User: What chemical problem does a nanobody face on the molybdopterin synthase sulfur carrier subunit from Breoghania?

Reply: The site mixes helices, strands and loops, with acidic and small polar side chains scattered among nonpolar ones. A binder has to cover the greasy parts without stranding charges or hydrogen-bonding groups away from water. All structures and outcomes here are computed, and none has been tested by experiment.

User: The target sequence is: MSETNLTSPVGTRRIQLRAGLVERAAMPFLDIPVPAQASAAALRAGIAEAYPELADVLGGCLLIAGDRVLGEDETVSAGMPLALVPPMRGG

The starting nanobody is: QVQLQESGGGLVQAGGSLRLSCAASGTIFEYDKMGWYRQAPGKEREFVATINDEGKTAYADSVKGRFTISRDNAKNTVYLQMNSLKPEDTAVYYCAVRGFTLGFYFIPSVYWGQGTQVTVSS

The two are predicted to dock like this:
Amino acid sequence: MSETNLTSPVGTRRIQLRAGLVERAAMPFLDIPVPAQASAAALRAGIAEAYPELADVLGGCLLIAGDRVLGEDETVSAGMPLALVPPMRGG
Amino acid sequence: QVQLQESGGGLVQAGGSLRLSCAASGTIFEYDKMGWYRQAPGKEREFVATINDEGKTAYADSVKGRFTISRDNAKNTVYLQMNSLKPEDTAVYYCAVRGFTLGFYFIPSVYWGQGTQVTVSS
């Protein structure tokens, strides 16, 4: 709650980046303009539009809400922590 | 509004070099990241290279060691030096910038150029 990276700009949703995505984006998180309740598909589209440097790898990435992987049509409630994780082989 | 103008494309033989430039104009007062992307016919647009406001770069694996991105902040211009060009590099190259504009200081936006054709003949 007191962490400065927990507050996103107005009208955006913050998604934490993991592993090599941090290096590719040169930042530890993304802020994307999506509805507060957005599907995994909407989140991916928002990421691709706002962060084109990630667009071509997004299809292989997992979206995590809290402690579980989102299905493509699944929506998340506002305030649920989100992360984007690259595909891991054995990891 | 923000306008991007790419230049430097053209026809070149394999092994040759080209330097692309992209000048940004308009109401952007601070650029977060500038980059190059390419799209070959029938394929999806792909990431080529980016450079952030601190000079940190990232490259697609297919271009590492051959392409170099740089920026001139005084001119609001990003460059892509492309060496050792291959026919597989043939594509329309787009620049994109992410930055803050007047009136939207806290929410950066992404702006795209119209593209410049690069054709590498064998």

Numbering is sequential along each chain, with no antibody scheme. What does K33A do in the nanobody's CDR1?

Reply: The starting design has no reliable pose, so K33 has no assignable partner. The mutation leaves the ranking about level. A33 grazes target E53, but shortening the lysine brings no evident benefit, and the start remains the working design.

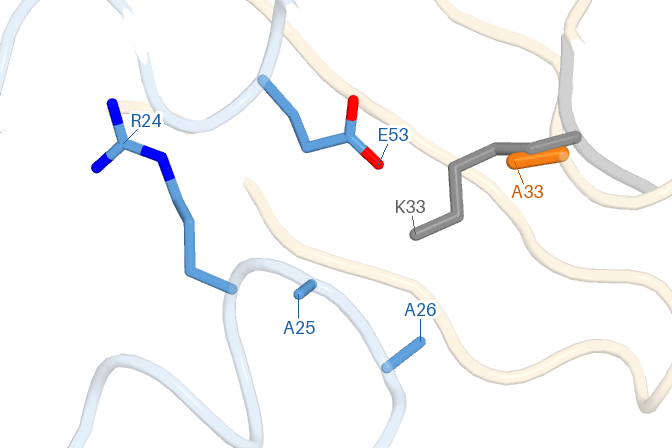
K33A near target R24, A25, A26 and E53, with the old side chain gray, the new one orange and target residues blue. Dashes in these pictures mark polar contacts in a single prediction; the text goes by what most predictions agree on, which may be fewer bonds.

User: What about T50N/R98D, in CDR2 and CDR3?

Reply: Neither original residue has a known contact. The pair underperforms in silico and is dropped. The pose stays uncertain; turning a positive charge negative may be unhelpful near an acidic surface, but T50N could also be responsible.

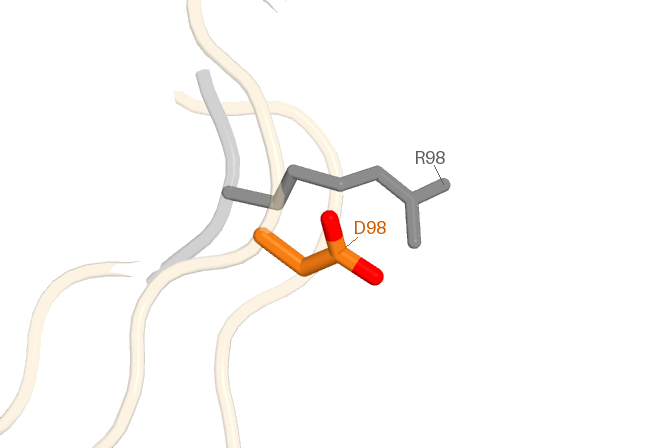
R98D, with the old binder laid onto the new pose and no target residue close enough to draw.

User: And N52P/R98L, in the same loops?

Reply: These residues also lack defined partners. This design ranks lower, again without a dependable pose. Both designs that remove R98 fall back, which hints that the arginine is useful, although each includes another mutation.

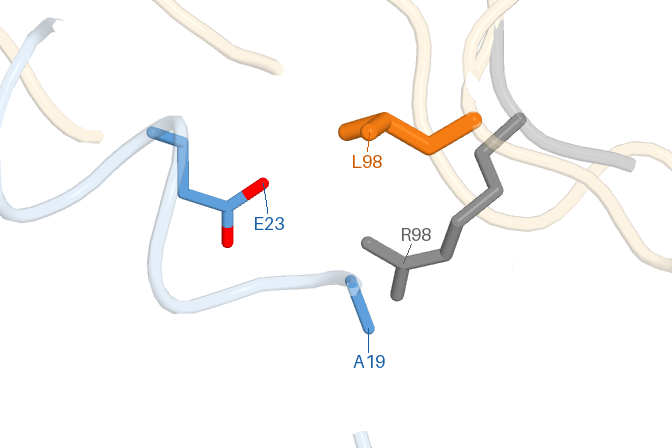
R98L near target A19 and E23, with the old binder laid onto the new pose.

User: What happens with F106L/P108I in CDR3?

Reply: Neither F106 nor P108 can be placed against the target beforehand. The change is predicted to improve binding, and it becomes the working design. A pose emerges in which I108 rests against target P33 and A50, while L106 brushes target T12 and P33. Isoleucine plausibly suits that nonpolar patch, and replacing proline frees a backbone NH, though the two mutations' shares cannot be separated.

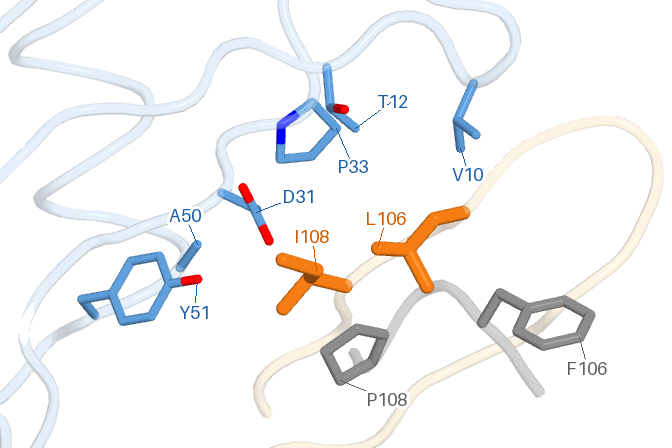
F106L/P108I among target V10, T12, D31, P33, A50 and Y51.

User: How does I108R fare?

Reply: I108 starts out against target P33 and A50. With arginine, predicted affinity decreases. No trustworthy pose remains, perhaps because a long, charged side chain is poorly accommodated on a nonpolar patch.

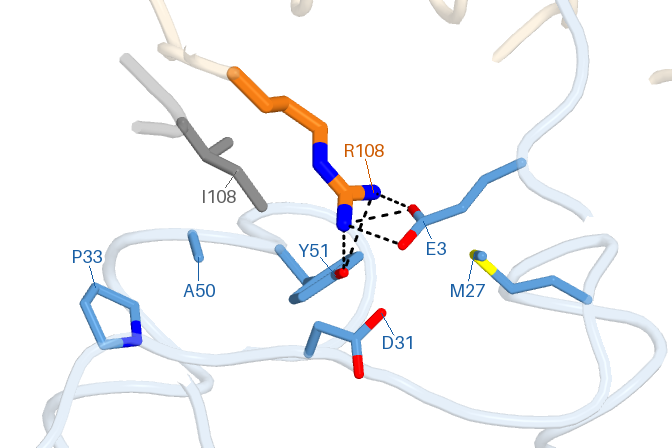
I108R with target E3, M27, D31, P33, A50 and Y51.

User: And I108V?

Reply: This trims one carbon from the side chain touching target P33 and A50. The design ranks far lower, and its pose becomes uncertain. Valine is still nonpolar and branched, so isoleucine's extra reach seems to matter.

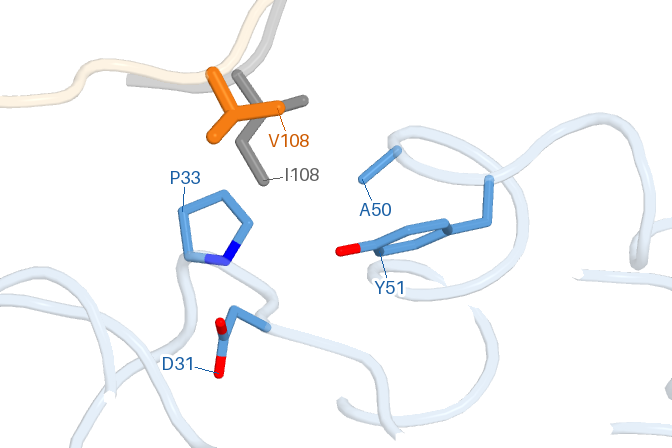
I108V beside target D31, P33, A50 and Y51.

User: What of I108T?

Reply: The same contacts with target P33 and A50 are at stake. Threonine is disfavored by the calculation and yields no reliable pose. It probably shares valine's short reach, though that does not explain why valine fares worse. The working design keeps I108.

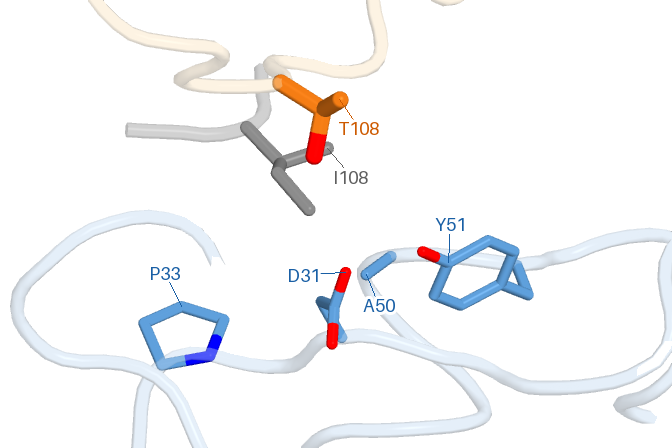
I108T beside target D31, P33, A50 and Y51.

User: What does L102Y do, elsewhere in CDR3?

Reply: L102 has no persistent contact with the target. The tyrosine version outperforms the working design in silico and replaces it. Y102 makes no lasting contact either, but I108 now also packs against target Y51. The effect may be indirect, through the conformation of the loop.

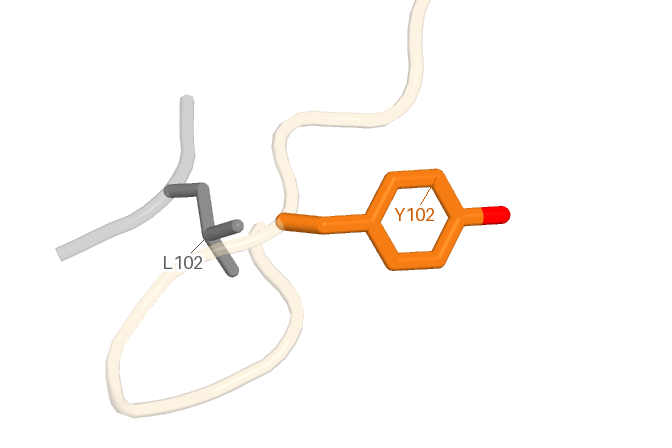
L102Y, with no target residue close enough to draw.

User: How about F29D in CDR1?

Reply: F29 does not consistently reach the target. Predicted affinity is essentially unchanged, and the mutation is not kept. D29 also stays out of the interface, which probably explains why such a different side chain is tolerated.

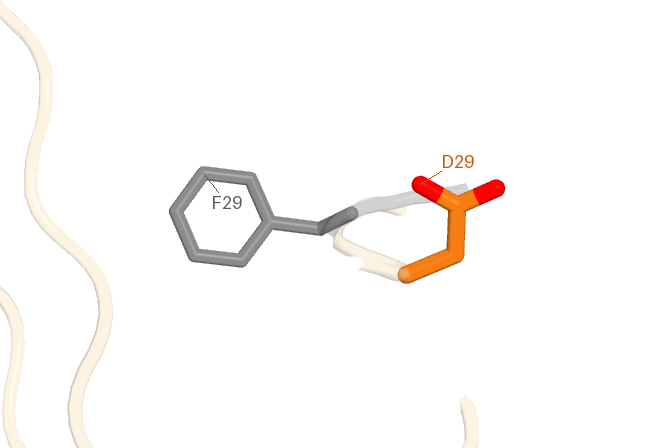
F29D, with no target residue near enough to show.

User: What comes of F100Y/S109T in CDR3?

Reply: F100 lies against target Y51, and S109 hydrogen-bonds to target N5. Together the mutations are predicted to impair binding. Y100 now hydrogen-bonds to target Y51, T109 trades the bond for packing on target E3, and binder V110 reaches target P52. Losing the serine's bond may outweigh these gains, but neither mutation is isolated.

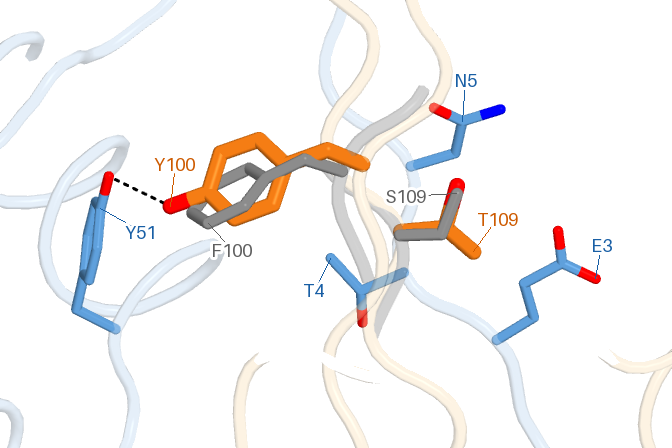
F100Y/S109T with target E3, T4, N5 and Y51.

User: And A58E/S109N?

Reply: A58, in CDR2, sits against target R24, while S109 has its bond to target N5. The calculation strongly disfavors the pair, and no credible pose survives. Glutamate might seem a natural partner for arginine, but either larger side chain could crowd a close contact. The working design retains A58 and S109.

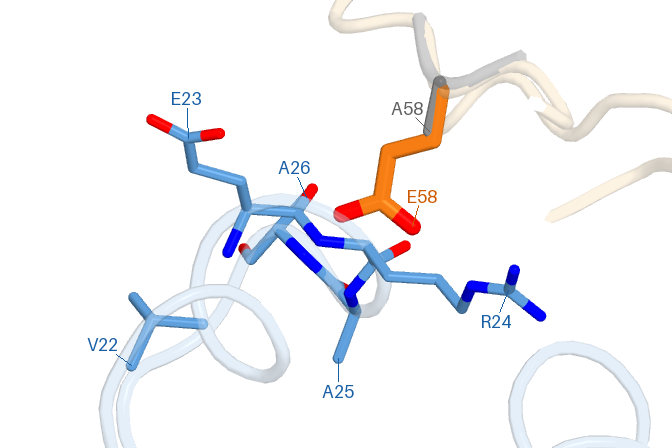
A58E near target V22, E23, R24, A25 and A26, with the variant laid onto the earlier design's pose.

User: What does I108F do?

Reply: By now I108 packs against target P33, A50 and Y51, and its backbone hydrogen-bonds to that of target L6. Phenylalanine underperforms by a wide margin in silico. Of those partners it keeps only P33, although binder V110 picks up target P52. The ring likely fits badly enough to disturb the backbone pairing too.

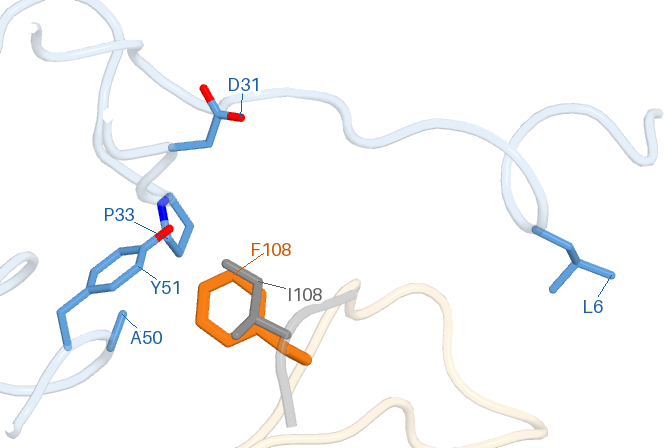
I108F with target L6, D31, P33, A50 and Y51.

User: What about F100L/Y105P in CDR3?

Reply: F100 rests on target Y51, and Y105 skims target S8 and P9. The design ranks about the same and is not carried forward. L100 loses steady contact, P105 lightly touches target T7 and S8, and the backbone of binder L106 gains a hydrogen bond to target T7. Gains and losses may cancel, or neither ring may matter much.

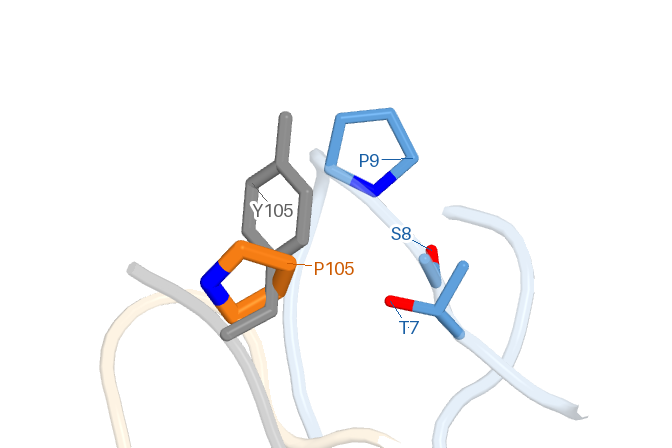
Y105P beside target T7, S8 and P9.

User: How does I28T/T101R fare, in CDR1 and CDR3?

Reply: Neither original residue holds a steady contact. Predicted affinity increases, making this the working design. T28 stays off the target, and R101 only grazes target N5. Elsewhere, the L106 backbone hydrogen-bonds to target T7, I107 packs on that same threonine, and framework Q114 meets target M1. The binder may settle better along the target's N-terminal stretch, though which mutation helps is unresolved.

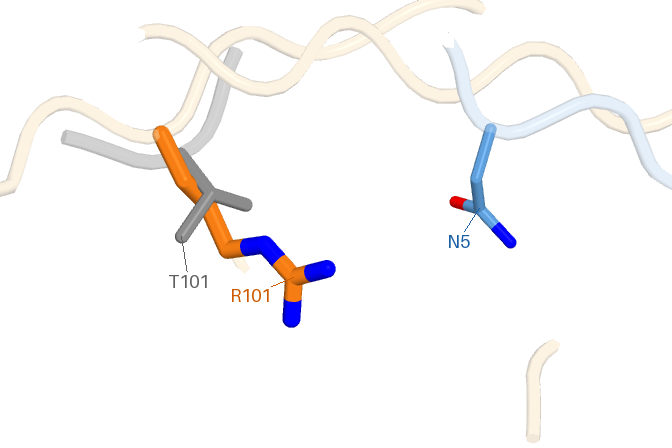
T101R near target N5.

User: And I108M?

Reply: I108 still pairs with the backbone of target L6 and covers target P33, A50 and Y51. Methionine is predicted to impair binding severely. It merely brushes target D31, A50 and Y51. Binder F100 loses target Y51, and L106 loses both its bond to target T7 and its packing on target D31, while V110 gains target P52. Taken with the other replacements, this suggests that the patch needs isoleucine's particular length and branching.

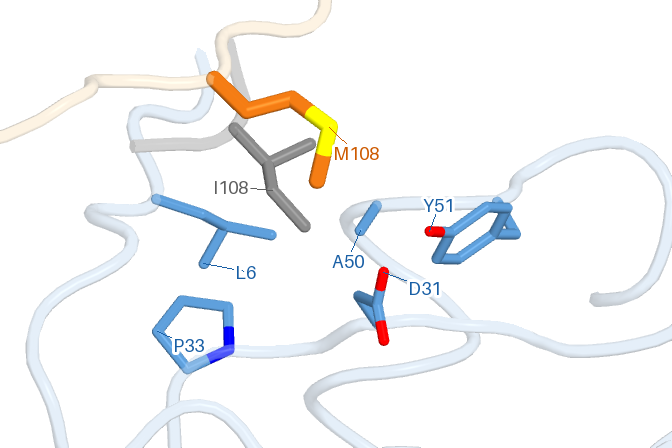
I108M with target L6, D31, P33, A50 and Y51.

User: What happens with F29D/K56G?

Reply: F29 remains off the interface, while K56 in CDR2 leans on target A26. This design ranks lower. Neither new residue keeps a steady contact, and binder Y105, L106 and I107 lose interactions with target T7 and S8, though V110 gains target P52. F29D alone is neutral in an earlier working design, so K56G is the likelier cause, perhaps through lost packing or a looser loop.

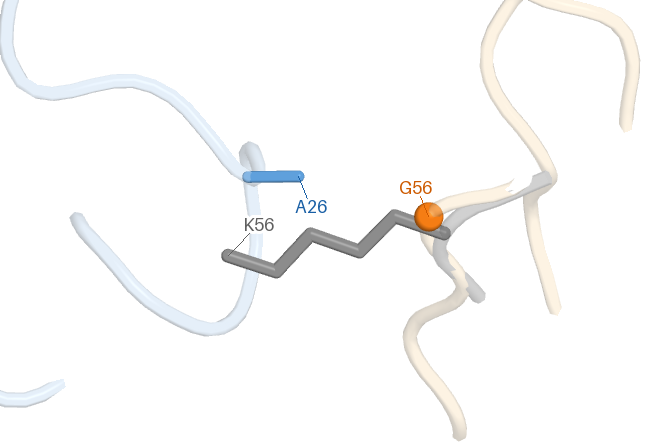
K56G beside target A26.

User: What about D32N/F104D, in CDR1 and CDR3?

Reply: D32 lightly touches target M27, and F104 has no regular partner on the target. Predicted affinity decreases sharply, and the pose is no longer dependable. Such sparse contacts do not explain the drop; either residue might support the shape of its loop.

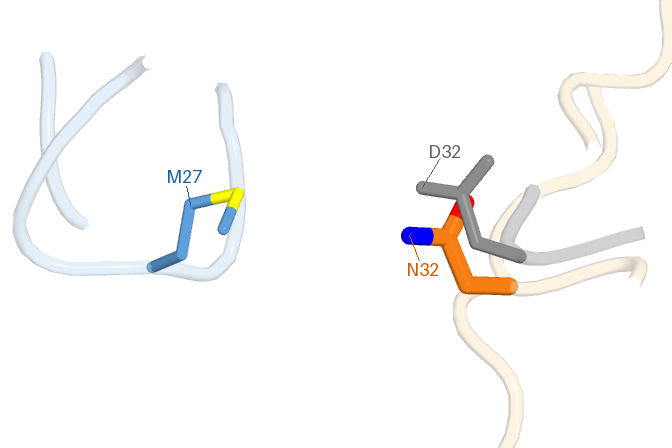
D32N near target M27.

User: And E30G/V110I?

Reply: E30 in CDR1 has no stable target contact, while V110 in CDR3 pairs with the backbone of target T4 and packs on target A50. The pair is disfavored by the calculation. I110 preserves those interactions, G30 stays clear, and binder Y102 gains a hydrogen bond to target D31. However, L106 loses its bond to target T7, and I108 loses target Y51. Added bulk at 110 or flexibility at 30 may shift CDR3.

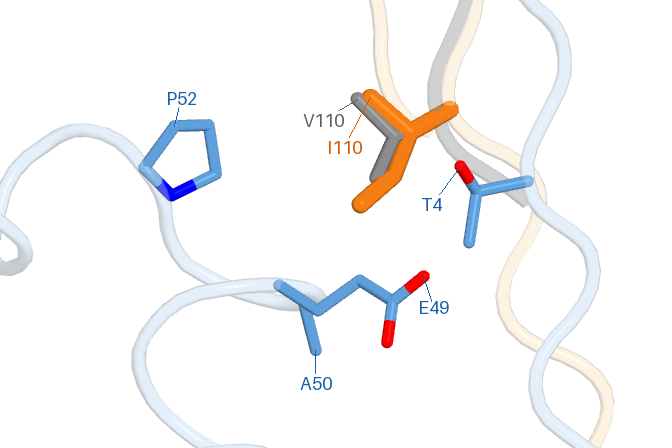
V110I with target T4, E49, A50 and P52.

User: Which design comes out best overall?

Reply: The one carrying I28T/T101R/L102Y/F106L/P108I ranks far higher than the start, with moderate confidence in its predicted interface. Its sequence is: QVQLQESGGGLVQAGGSLRLSCAASGTTFEYDKMGWYRQAPGKEREFVATINDEGKTAYADSVKGRFTISRDNAKNTVYLQMNSLKPEDTAVYYCAVRGFRYGFYLIISVYWGQGTQVTVSS

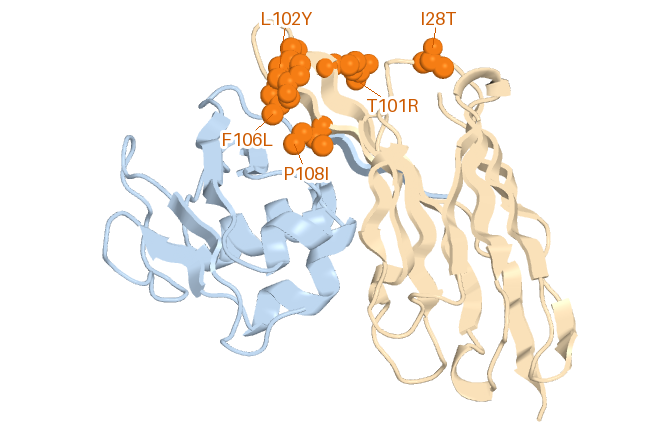
The whole final complex, with the target pale blue, the binder pale orange and side chains that differ from the start as orange spheres.

User: So what does this target want from a binder?

Reply: The predictions favor an extended segment running along the target's N-terminal strand. Binder I108, V110 and W112 pair backbone to backbone with target L6, T4 and S2, while the L106 backbone bonds to target T7 and the small, polar S109 to target N5.

The clearest side-chain preference is isoleucine at 108, against target P33, A50 and Y51. Nonpolar neighbors extend that packing, with binder L106 on target D31 and P33, V110 on target A50, and W112 on target P52. Tyrosine is favored at 102, apparently indirectly.

In the model, positive charges at binder K33 and R98 form salt bridges with target E53, although the lysine's value is unproven. Binder Y37 and F47 also pack on that glutamate, while K56 and the compact A58 meet target A26 and R24.

The calculations argue against shorter, aromatic, unbranched or charged replacements at 108. More tentatively, since the evidence comes from paired mutations, they discourage enlarging S109 or V110 and removing R98 or K56. Above all, they favor keeping the strand pairing and the packing around I108 intact, because new contacts elsewhere repeatedly fail to make up for disturbing them.